# A nanobody interface with the RPW8 domain of At5g66910

The starting design is a 123-residue nanobody with no reliably predicted position on its target, the RPW8 domain of the probable disease resistance protein At5g66910 from Arabidopsis thaliana. Structures and outcomes alike are computed rather than measured, with each effect judged by comparing modelled interfaces.

Target sequence: MVVVDWLGLGLGSVAGALVSEGLKVLISEAKKVLAFKSVSNELASTMESLLPVIKEIESMQDGMELQDLKDTIDKALLLVEKCSHVEKWNIILKSKYTRKVEEINRKMLKFCQVQLQLLLFRNQLKSMPSMEAILNNYFQNINKKLDRLS

Starting nanobody: EVQLVESGGGLVQPGGSLRLSCAASGFYFRIYQMSWVRQAPGKGLEWVATISQDGSGTDYVDSVQGRFTISRDNAKKSLYLQMNSLRAEDTAVYYCARHSGFNSTNPGNFDKRGQGTLVTVSS

Backbone model:
């Protein structure tokens, strides 16, 4: 297939991307890291708690909001790769990577918090109480995690 | 910053061979499917080949099937295109391209590309 320009090949498009699949990869890779295990486990644990929320967001959204999630997951995967190549005794890098993990976790939690608020508003307009209870539970769990990071 | 840097292009006679390389940086290379795309002088862009994340799946445009081999080295964060039995119609700028989806094989879904390397097949 020959096209006129890169837009015809979809350059810059996020259509068809599955952010939840990228999150699953991130969780798996973070669990494999032996050096800085506490840092990698904190990342994996937070992302595991967000996976069902991300799946809900994906089912109701596409486009520009999902690009920010993809970018954040890309940064997290690079951080996991760096963690896997650093000597275990390097406490300066451990402190640096702990801070970077907290920043990534805060960004993901905040994004999901905002999206859950939007989903709750939409569901209240549709009067769907069973979904509202599920979304509120996710919202409370996210708020608890954000409070712990502050 | 995501960067893709192609190299290995040059002037080669018909029937000759070249190996193109693409050095990737700024992203977790091994989770992305990768492709080569080419543009002949005065023509549009043509998809050439795609390789899966672990290298086990490959696909090619019919005109290069059996002559070109796409490969990758995830440890070196590099993508390669071995081009054998080159023809004049293979003359083009060759681009390394990253797929936008983590599991997508659709060649029309690229989110990053390099600046290209020129291959000229001429006697």
């Amino acid at each position: 297939m020959v096209v006129v320009d890169w837009l015809g090949l979809g350059l810059g498009s996020v259509a068809g991307a599955l952010v939840s699949e990228g999150l699953k990869v991130l969780i798996s890779e973070a669990k494999k890291v032996l050096a800085f295990k506490s840092v990698s486990n904190e990342l994996a644990s937070t992302m595991e708690s967000l996976l069902p929320v991300i799946k809900e967001i994906e089912s109701m959204q596409d486009g520009m909001e999902l690009q920010d999630l993809k970018d954040t997951i890309d940064k997290a995967l690079l951080l996991v790769e760096k963690c896997s190549h650093v000597e275990k005794w390097n406490i300066i890098l451990k402190s640096k990577y702990t801070r970077k993990v907290e920043e990534i976790n805060r960004k993901m939690l905040k994004f999901c918090q905002v999206q859950l608020q939007l989903l709750l508003f939409r569901n209240q307009l549709k009067s769907m109480p069973s979904m509202e209870a599920i979304l509120n539970n996710y919202f409370q769990n996210i708020n608890k995690k954000l409070d712990r990071l502050s | 910053e995501v960067q893709l840097v192609e190299s290995g292009g040059g002037l080669v006679q018909p029937g000759g061979s070249l190996r193109l390389s693409c050095a990737a940086s700024g992203f977790y290379f091994r989770i992305y499917q990768m492709s080569w795309v080419r543009q002949a002088p005065g023509k549009g862009l043509e998809w050439v080949a795609t390789i899966s994340q672990d290298g086990s799946g490959t696909d090619y445009v019919d005109s290069v099937q059996g002559r070109f081999t796409i490969s990758r080295d995830n440890a070196k964060k590099s993508l390669y295109l071995q081009m054998n039995s080159l023809r004049a119609e293979d003359t083009a700028v060759y681009y390394c391209a990253r797929h936008s989806g983590f599991n997508s094989t659709n060649p029309g879904n690229f989110d990053k590309r390099g600046q290209g390397t020129l291959v000229t097949v001429s006697s």

Numbering runs sequentially along each chain, and residues belong to the binder unless assigned to the target. Each variant is made from and compared with the baseline, the best design so far.

## The CDR3 and CDR1 loops

Gly108Met adds a flexible hydrophobic side chain to CDR3, where the glycine has no assignable partner. With this substitution, the nanobody is predicted to bind less strongly. Its placement remains uncertain, so no contact explains the decline.

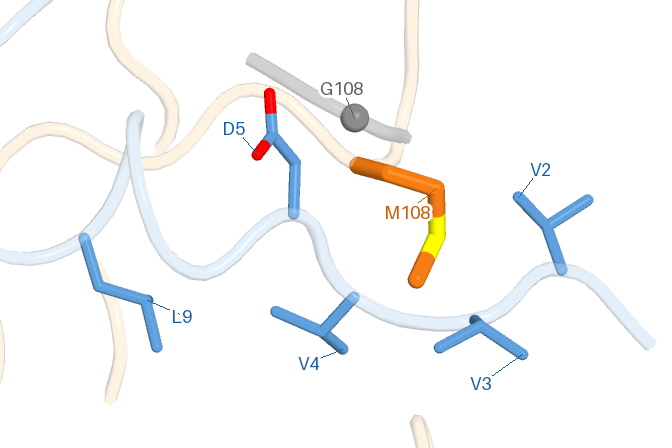
Gly108Met is shown with target Val2, Val3, Val4, Asp5 and Leu9, with the old side chain gray, the new one orange and target residues blue. Dashes in these pictures mark polar contacts in a single prediction; the description keeps to bonds found in a majority of the models.

Ser100Lys/Gly108Asn/Asn109His/Phe110Tyr puts larger polar groups at CDR3 positions whose partners are likewise unknown. For predicted binding, the combination is detrimental. No dependable pose emerges, and no single substitution can be blamed.

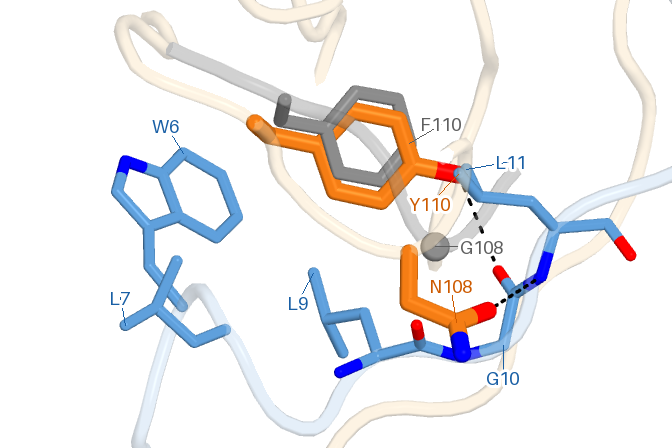
Phe110Tyr and Gly108Asn are shown with target Trp6, Leu7, Leu9, Gly10 and Leu11.

Phe27Tyr/Ile31Met/Arg98Asn/Phe102Arg alters CDR1 and relocates a positive charge within CDR3, again without established contacts. When it is introduced, the computed verdict is impairment. The complex stays too uncertain to suggest a cause.

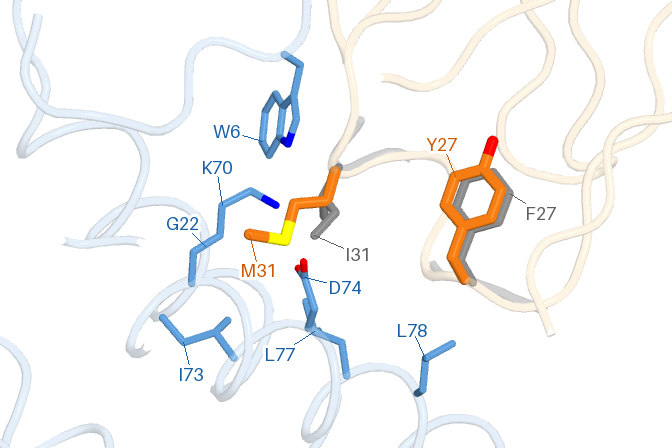
Ile31Met and Phe27Tyr appear with target Trp6, Gly22, Lys70, Asp74 and Leu77, with the baseline overlaid on the new pose.

Arg30Lys/Gly108Leu keeps a positive charge in CDR1 and adds bulk to CDR3, at positions lacking defined partners. The pair leaves predicted affinity about unchanged. The pose is still unresolved, and the starting design remains the baseline.

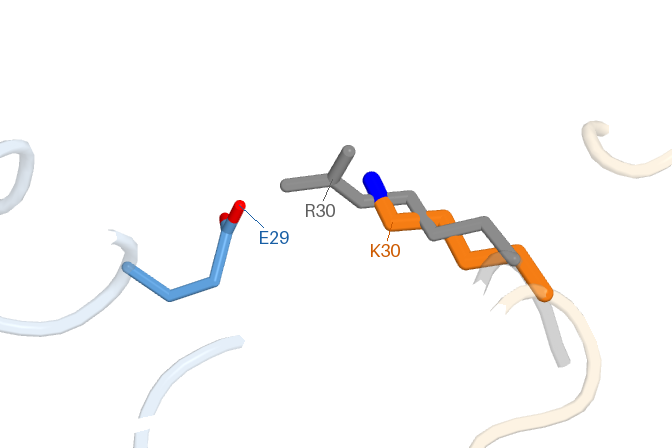
Arg30Lys is shown with target Glu29.

Gly26Trp/Phe102Leu adds an aromatic side chain to CDR1 and removes one from CDR3, where neither original residue has known contacts. So edited, the nanobody is expected to bind less strongly. It again lacks a trustworthy placement that could explain why.

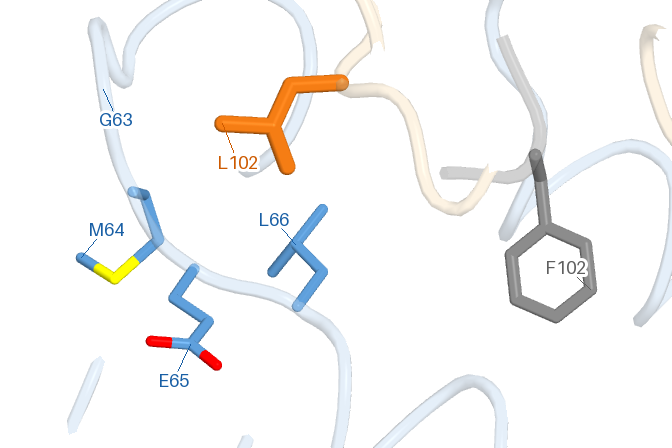
Phe102Leu appears with target Gly63, Met64, Glu65 and Leu66, with the baseline overlaid on the new pose.

Phe102Tyr adds a hydroxyl to that same CDR3 ring, still without an assigned partner. For modelled binding, the substitution is beneficial, and the variant becomes the baseline. A credible pose appears, with Tyr102 resting against target Val19, Gly22 and Lys70 and hydrogen bonding to target Asp74. The ring probably suits the space left by a helical glycine, while the hydroxyl fixes its position through a bond that phenylalanine cannot make.

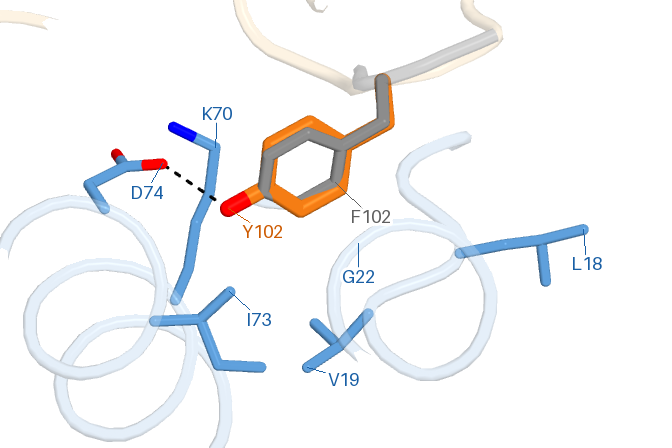
Phe102Tyr is shown with target Leu18, Val19, Gly22, Lys70, Ile73 and Asp74.

Gln33Trp/Pro107Arg replaces a CDR1 glutamine with no persistent target contact and a CDR3 proline lying against target Val2. The predicted verdict is improvement, and both substitutions are carried forward. Trp33 also lacks a steady partner, and Arg107 still meets target Val2, so these contacts do not explain the gain. An effect on loop shape is possible.

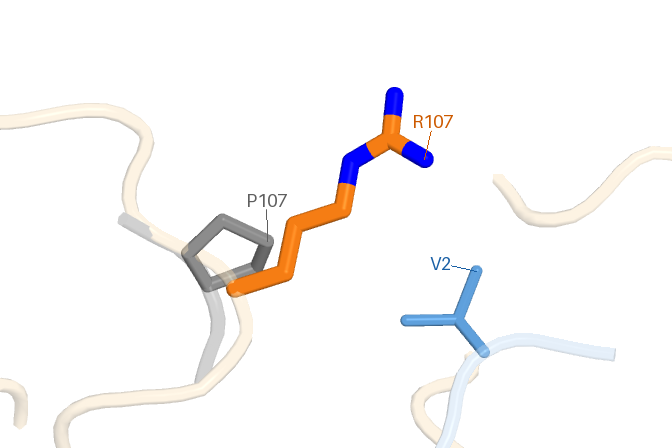
Pro107Arg is shown with target Val2.

## CDR2 and the region around position 100

Gln53Ala/Ser100Ala/Asn103Gly/Thr105Ser trims side chains in CDR2 and CDR3. Ser100 grazes target Gly8 and Lys70, Asn103 lies against target Leu18, and the others have no lasting contact. The set lowers predicted affinity. Ala100 meets target Ser13, Gly103 has no steady partner, and Tyr32 loses both its packing against target Lys70 and its hydrogen bond to target Asp74. Arg30 also approaches the like-charged target Lys32. These changes may outweigh new contacts from Trp47 and Val61 to the target's amino terminus.

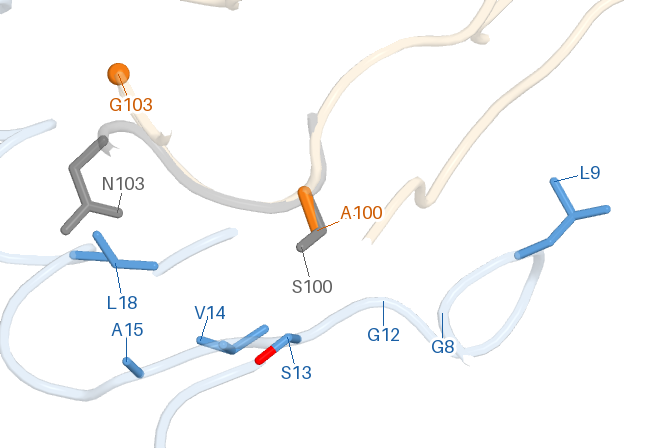
Ser100Ala and Asn103Gly are shown with target Gly8, Ser13, Val14, Ala15 and Leu18.

Ser52Asn/Ser100Ala changes a CDR2 serine without a stable partner and the serine that brushes target Gly8 and Lys70. The edited nanobody is predicted to bind about as strongly, and the baseline stands. Ala100 packs against target Gly8, Asn103 reaches target Ala17, and Asn109 hydrogen bonds to the backbone of target Leu9. Lost packing against target Met1, Val2 and Lys70 may offset these gains.

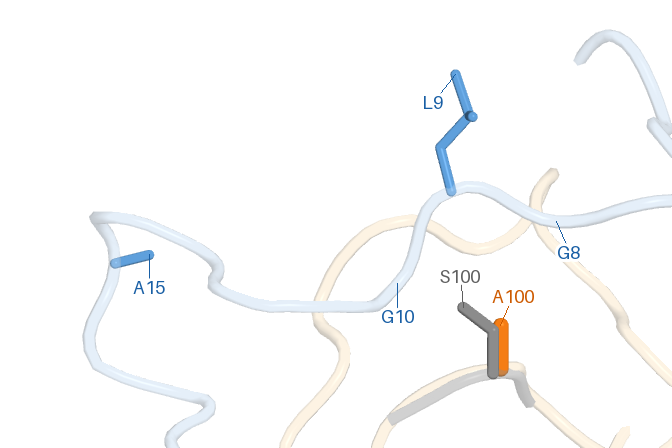
Ser100Ala is shown with target Gly8, Leu9, Gly10 and Ala15.

Gln53Ala/Ser100Ala shortens the unengaged glutamine and the same lightly contacting serine. For predicted binding, the pair is neutral, and it is not retained. Ala100 and Asn109 engage target Ser13, and Tyr102 adds contacts with target Ile73 and the backbone of target Asp74, while Tyr32 and Arg107 lose packing. Because this pair is tolerated, the earlier decline probably involves Asn103Gly, Thr105Ser or their interplay with it.

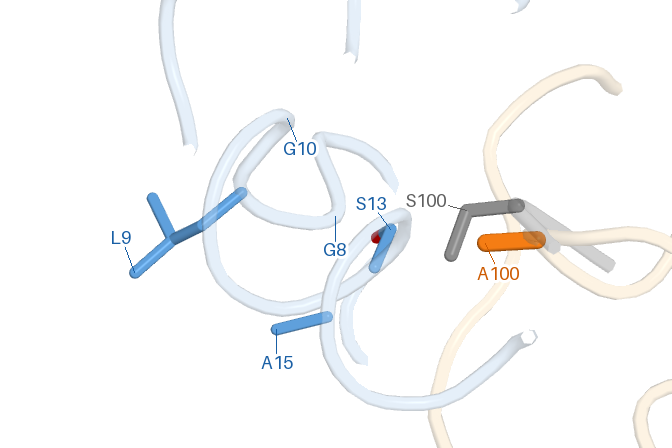
Ser100Ala is shown with target Gly8, Leu9, Gly10, Ser13 and Ala15.

Arg30Lys/Ser100Gly/Asn103Gly/Ser104Tyr replaces an arginine salt-bridged to target Glu29, the lightly contacting Ser100, the asparagine on target Leu18 and the unengaged Ser104. The computed verdict is impairment. Lys30 does not keep the salt bridge, the new CDR3 residues only skim the target, and framework Tyr95 leaves target Trp6, although contacts form elsewhere. Two added glycines may make CDR3 too flexible, but their effect is not isolated.

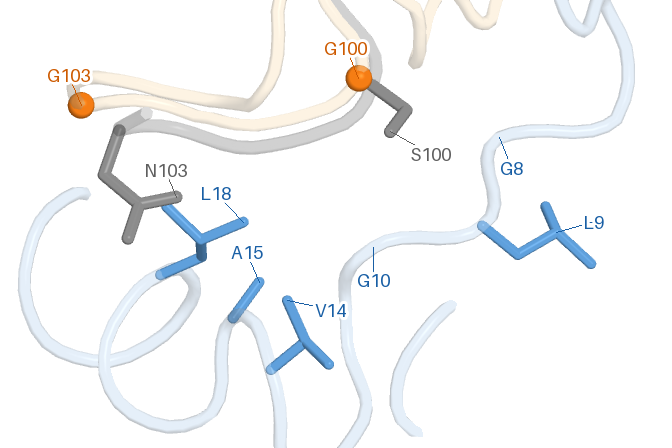
Ser100Gly and Asn103Gly are shown with target Gly8, Leu9, Gly10, Val14, Ala15 and Leu18.

## The aromatic positions and their neighbors

Tyr28His/Ile31Phe/Asn103Leu/Phe110Leu changes residues that rest, respectively, on target Leu77 and Glu81, target Val25, target Leu18, and target Val4 and Trp6. It lowers predicted affinity sharply. The nanobody can no longer be placed reliably, perhaps because several packing surfaces change shape at once.

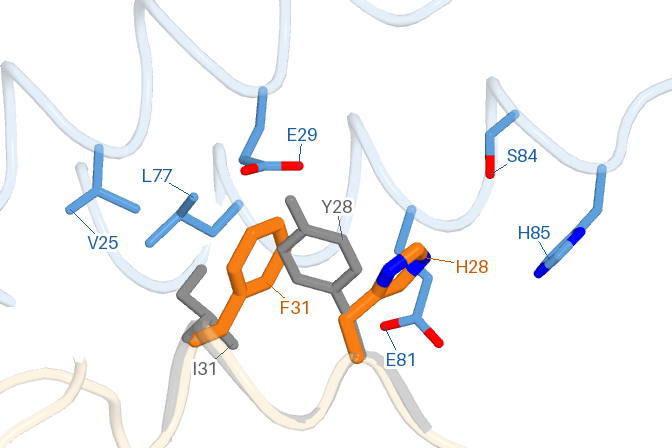
Tyr28His and Ile31Phe appear with target Val25, Glu29, Leu77 and Glu81, with the baseline overlaid on the new pose.

Ser100Ala/Tyr102Phe/Arg107Pro/Phe110Tyr alters the lightly engaged serine, the tyrosine hydrogen bonded to target Asp74 and the backbone of target Lys70, and residues covering target Val2, Val4 and Trp6. This nanobody is expected to bind far less strongly. The defined pose disappears. Removal of the Tyr102 hydroxyl is a likely contributor, given its earlier effect alone, though the other substitutions may share responsibility.

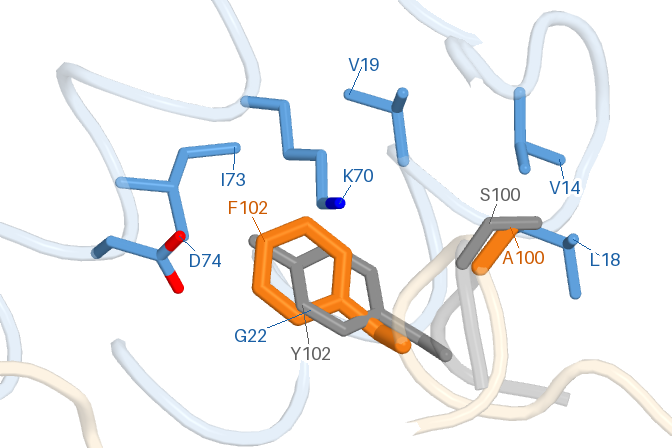
Tyr102Phe and Ser100Ala are shown with target Leu18, Val19, Gly22, Lys70, Ile73 and Asp74.

Arg30Lys/His99Ala/Ser100Ala/Asn103Gly revisits the salt bridge to target Glu29, the glancing contacts of Ser100 and the packing against target Leu18, and also shortens a histidine with no steady target partner. For predicted binding, the combination is beneficial, and it becomes the baseline. Lys30 only grazes target Glu29, Ala100 target Ala15 and Lys70, and Gly103 target Ala17. Tyr102 gains packing against target Ile73, while Tyr95 leaves target Trp6. Smaller neighbors may help Tyr102 settle, but the same new contact also arises in variants that do not improve. His99Ala is the only previously untried substitution, yet it gains no contact and cannot be credited alone.

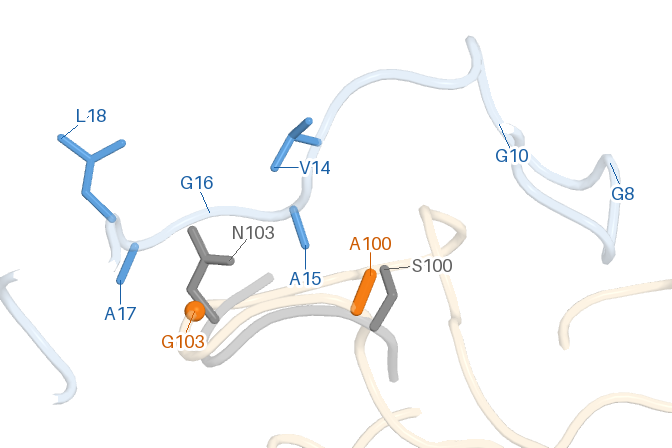
Ser100Ala and Asn103Gly are shown with target Gly8, Val14, Ala15, Ala17 and Leu18.

Tyr28Asn/Lys30His/Thr105Ala/Asn109Tyr removes a tyrosine that hydrogen bonds to target Glu29 and lies against target Leu77 and Glu81. Lys30 brushes target Glu29, Asn109 skims target Asp5 and Val14, and Thr105 has no stable partner. The modelled verdict is a large impairment. The pose becomes uncertain again, plausibly because asparagine lacks the reach and surface of Tyr28, although the accompanying changes prevent a firm attribution.

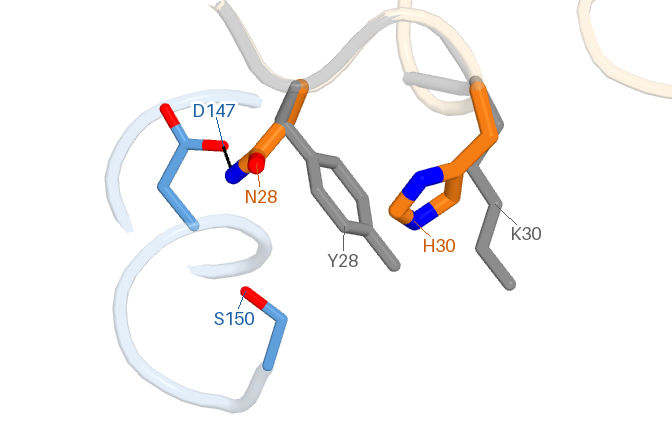
Tyr28Asn and Lys30His appear with target Asp147 and Ser150, with the baseline overlaid on the new pose.

## The interface as a whole

The best design carries Arg30Lys/Gln33Trp/His99Ala/Ser100Ala/Phe102Tyr/Asn103Gly/Pro107Arg. Its predicted binding is far better than that of the start, and its interface is modelled with moderate confidence.

Final nanobody: EVQLVESGGGLVQPGGSLRLSCAASGFYFKIYWMSWVRQAPGKGLEWVATISQDGSGTDYVDSVQGRFTISRDNAKKSLYLQMNSLRAEDTAVYYCARAAGYGSTNRGNFDKRGQGTLVTVSS

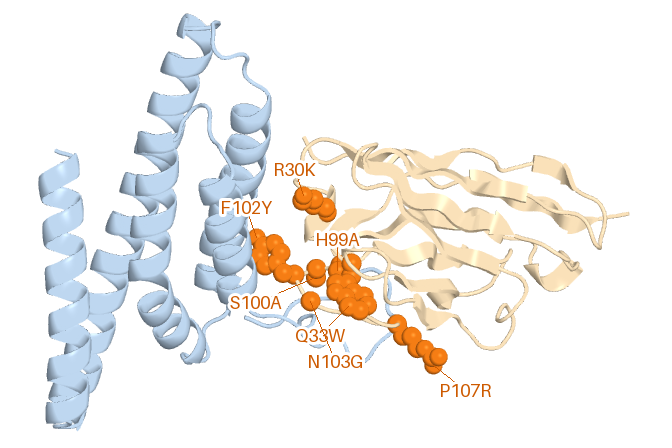
The final complex shows the target in pale blue and the binder in pale orange, with side chains that differ from the start as orange spheres.

The predictions most clearly favor tyrosine at binder position 102, with its ring among target Val19, Gly22, Lys70 and Ile73 and hydrogen bonds to target Asp74 and the backbone of target Lys70. CDR1 extends this mixture of packing and polar pairing: Tyr28 spans target Glu29, Leu77 and Glu81, aliphatic Ile31 covers target Val25 and Leu77, and Tyr32 hydrogen bonds to target Lys70 and Asp74. Framework Lys77 supplies a positive charge for target Glu81, while Phe110 covers target Trp6 and Leu7, joined at the tryptophan by Arg113. These supporting roles are inferred from the model without individual tests, as is possible repulsion between Arg98 and target Lys70.

Small residues at positions 99, 100 and 103 are favored as a set with Lys30, whereas other trimming of CDR3 is neutral or harmful. The predictions argue against removing the Tyr102 hydroxyl, and against combinations that replace Tyr28, Ile31 or Phe110.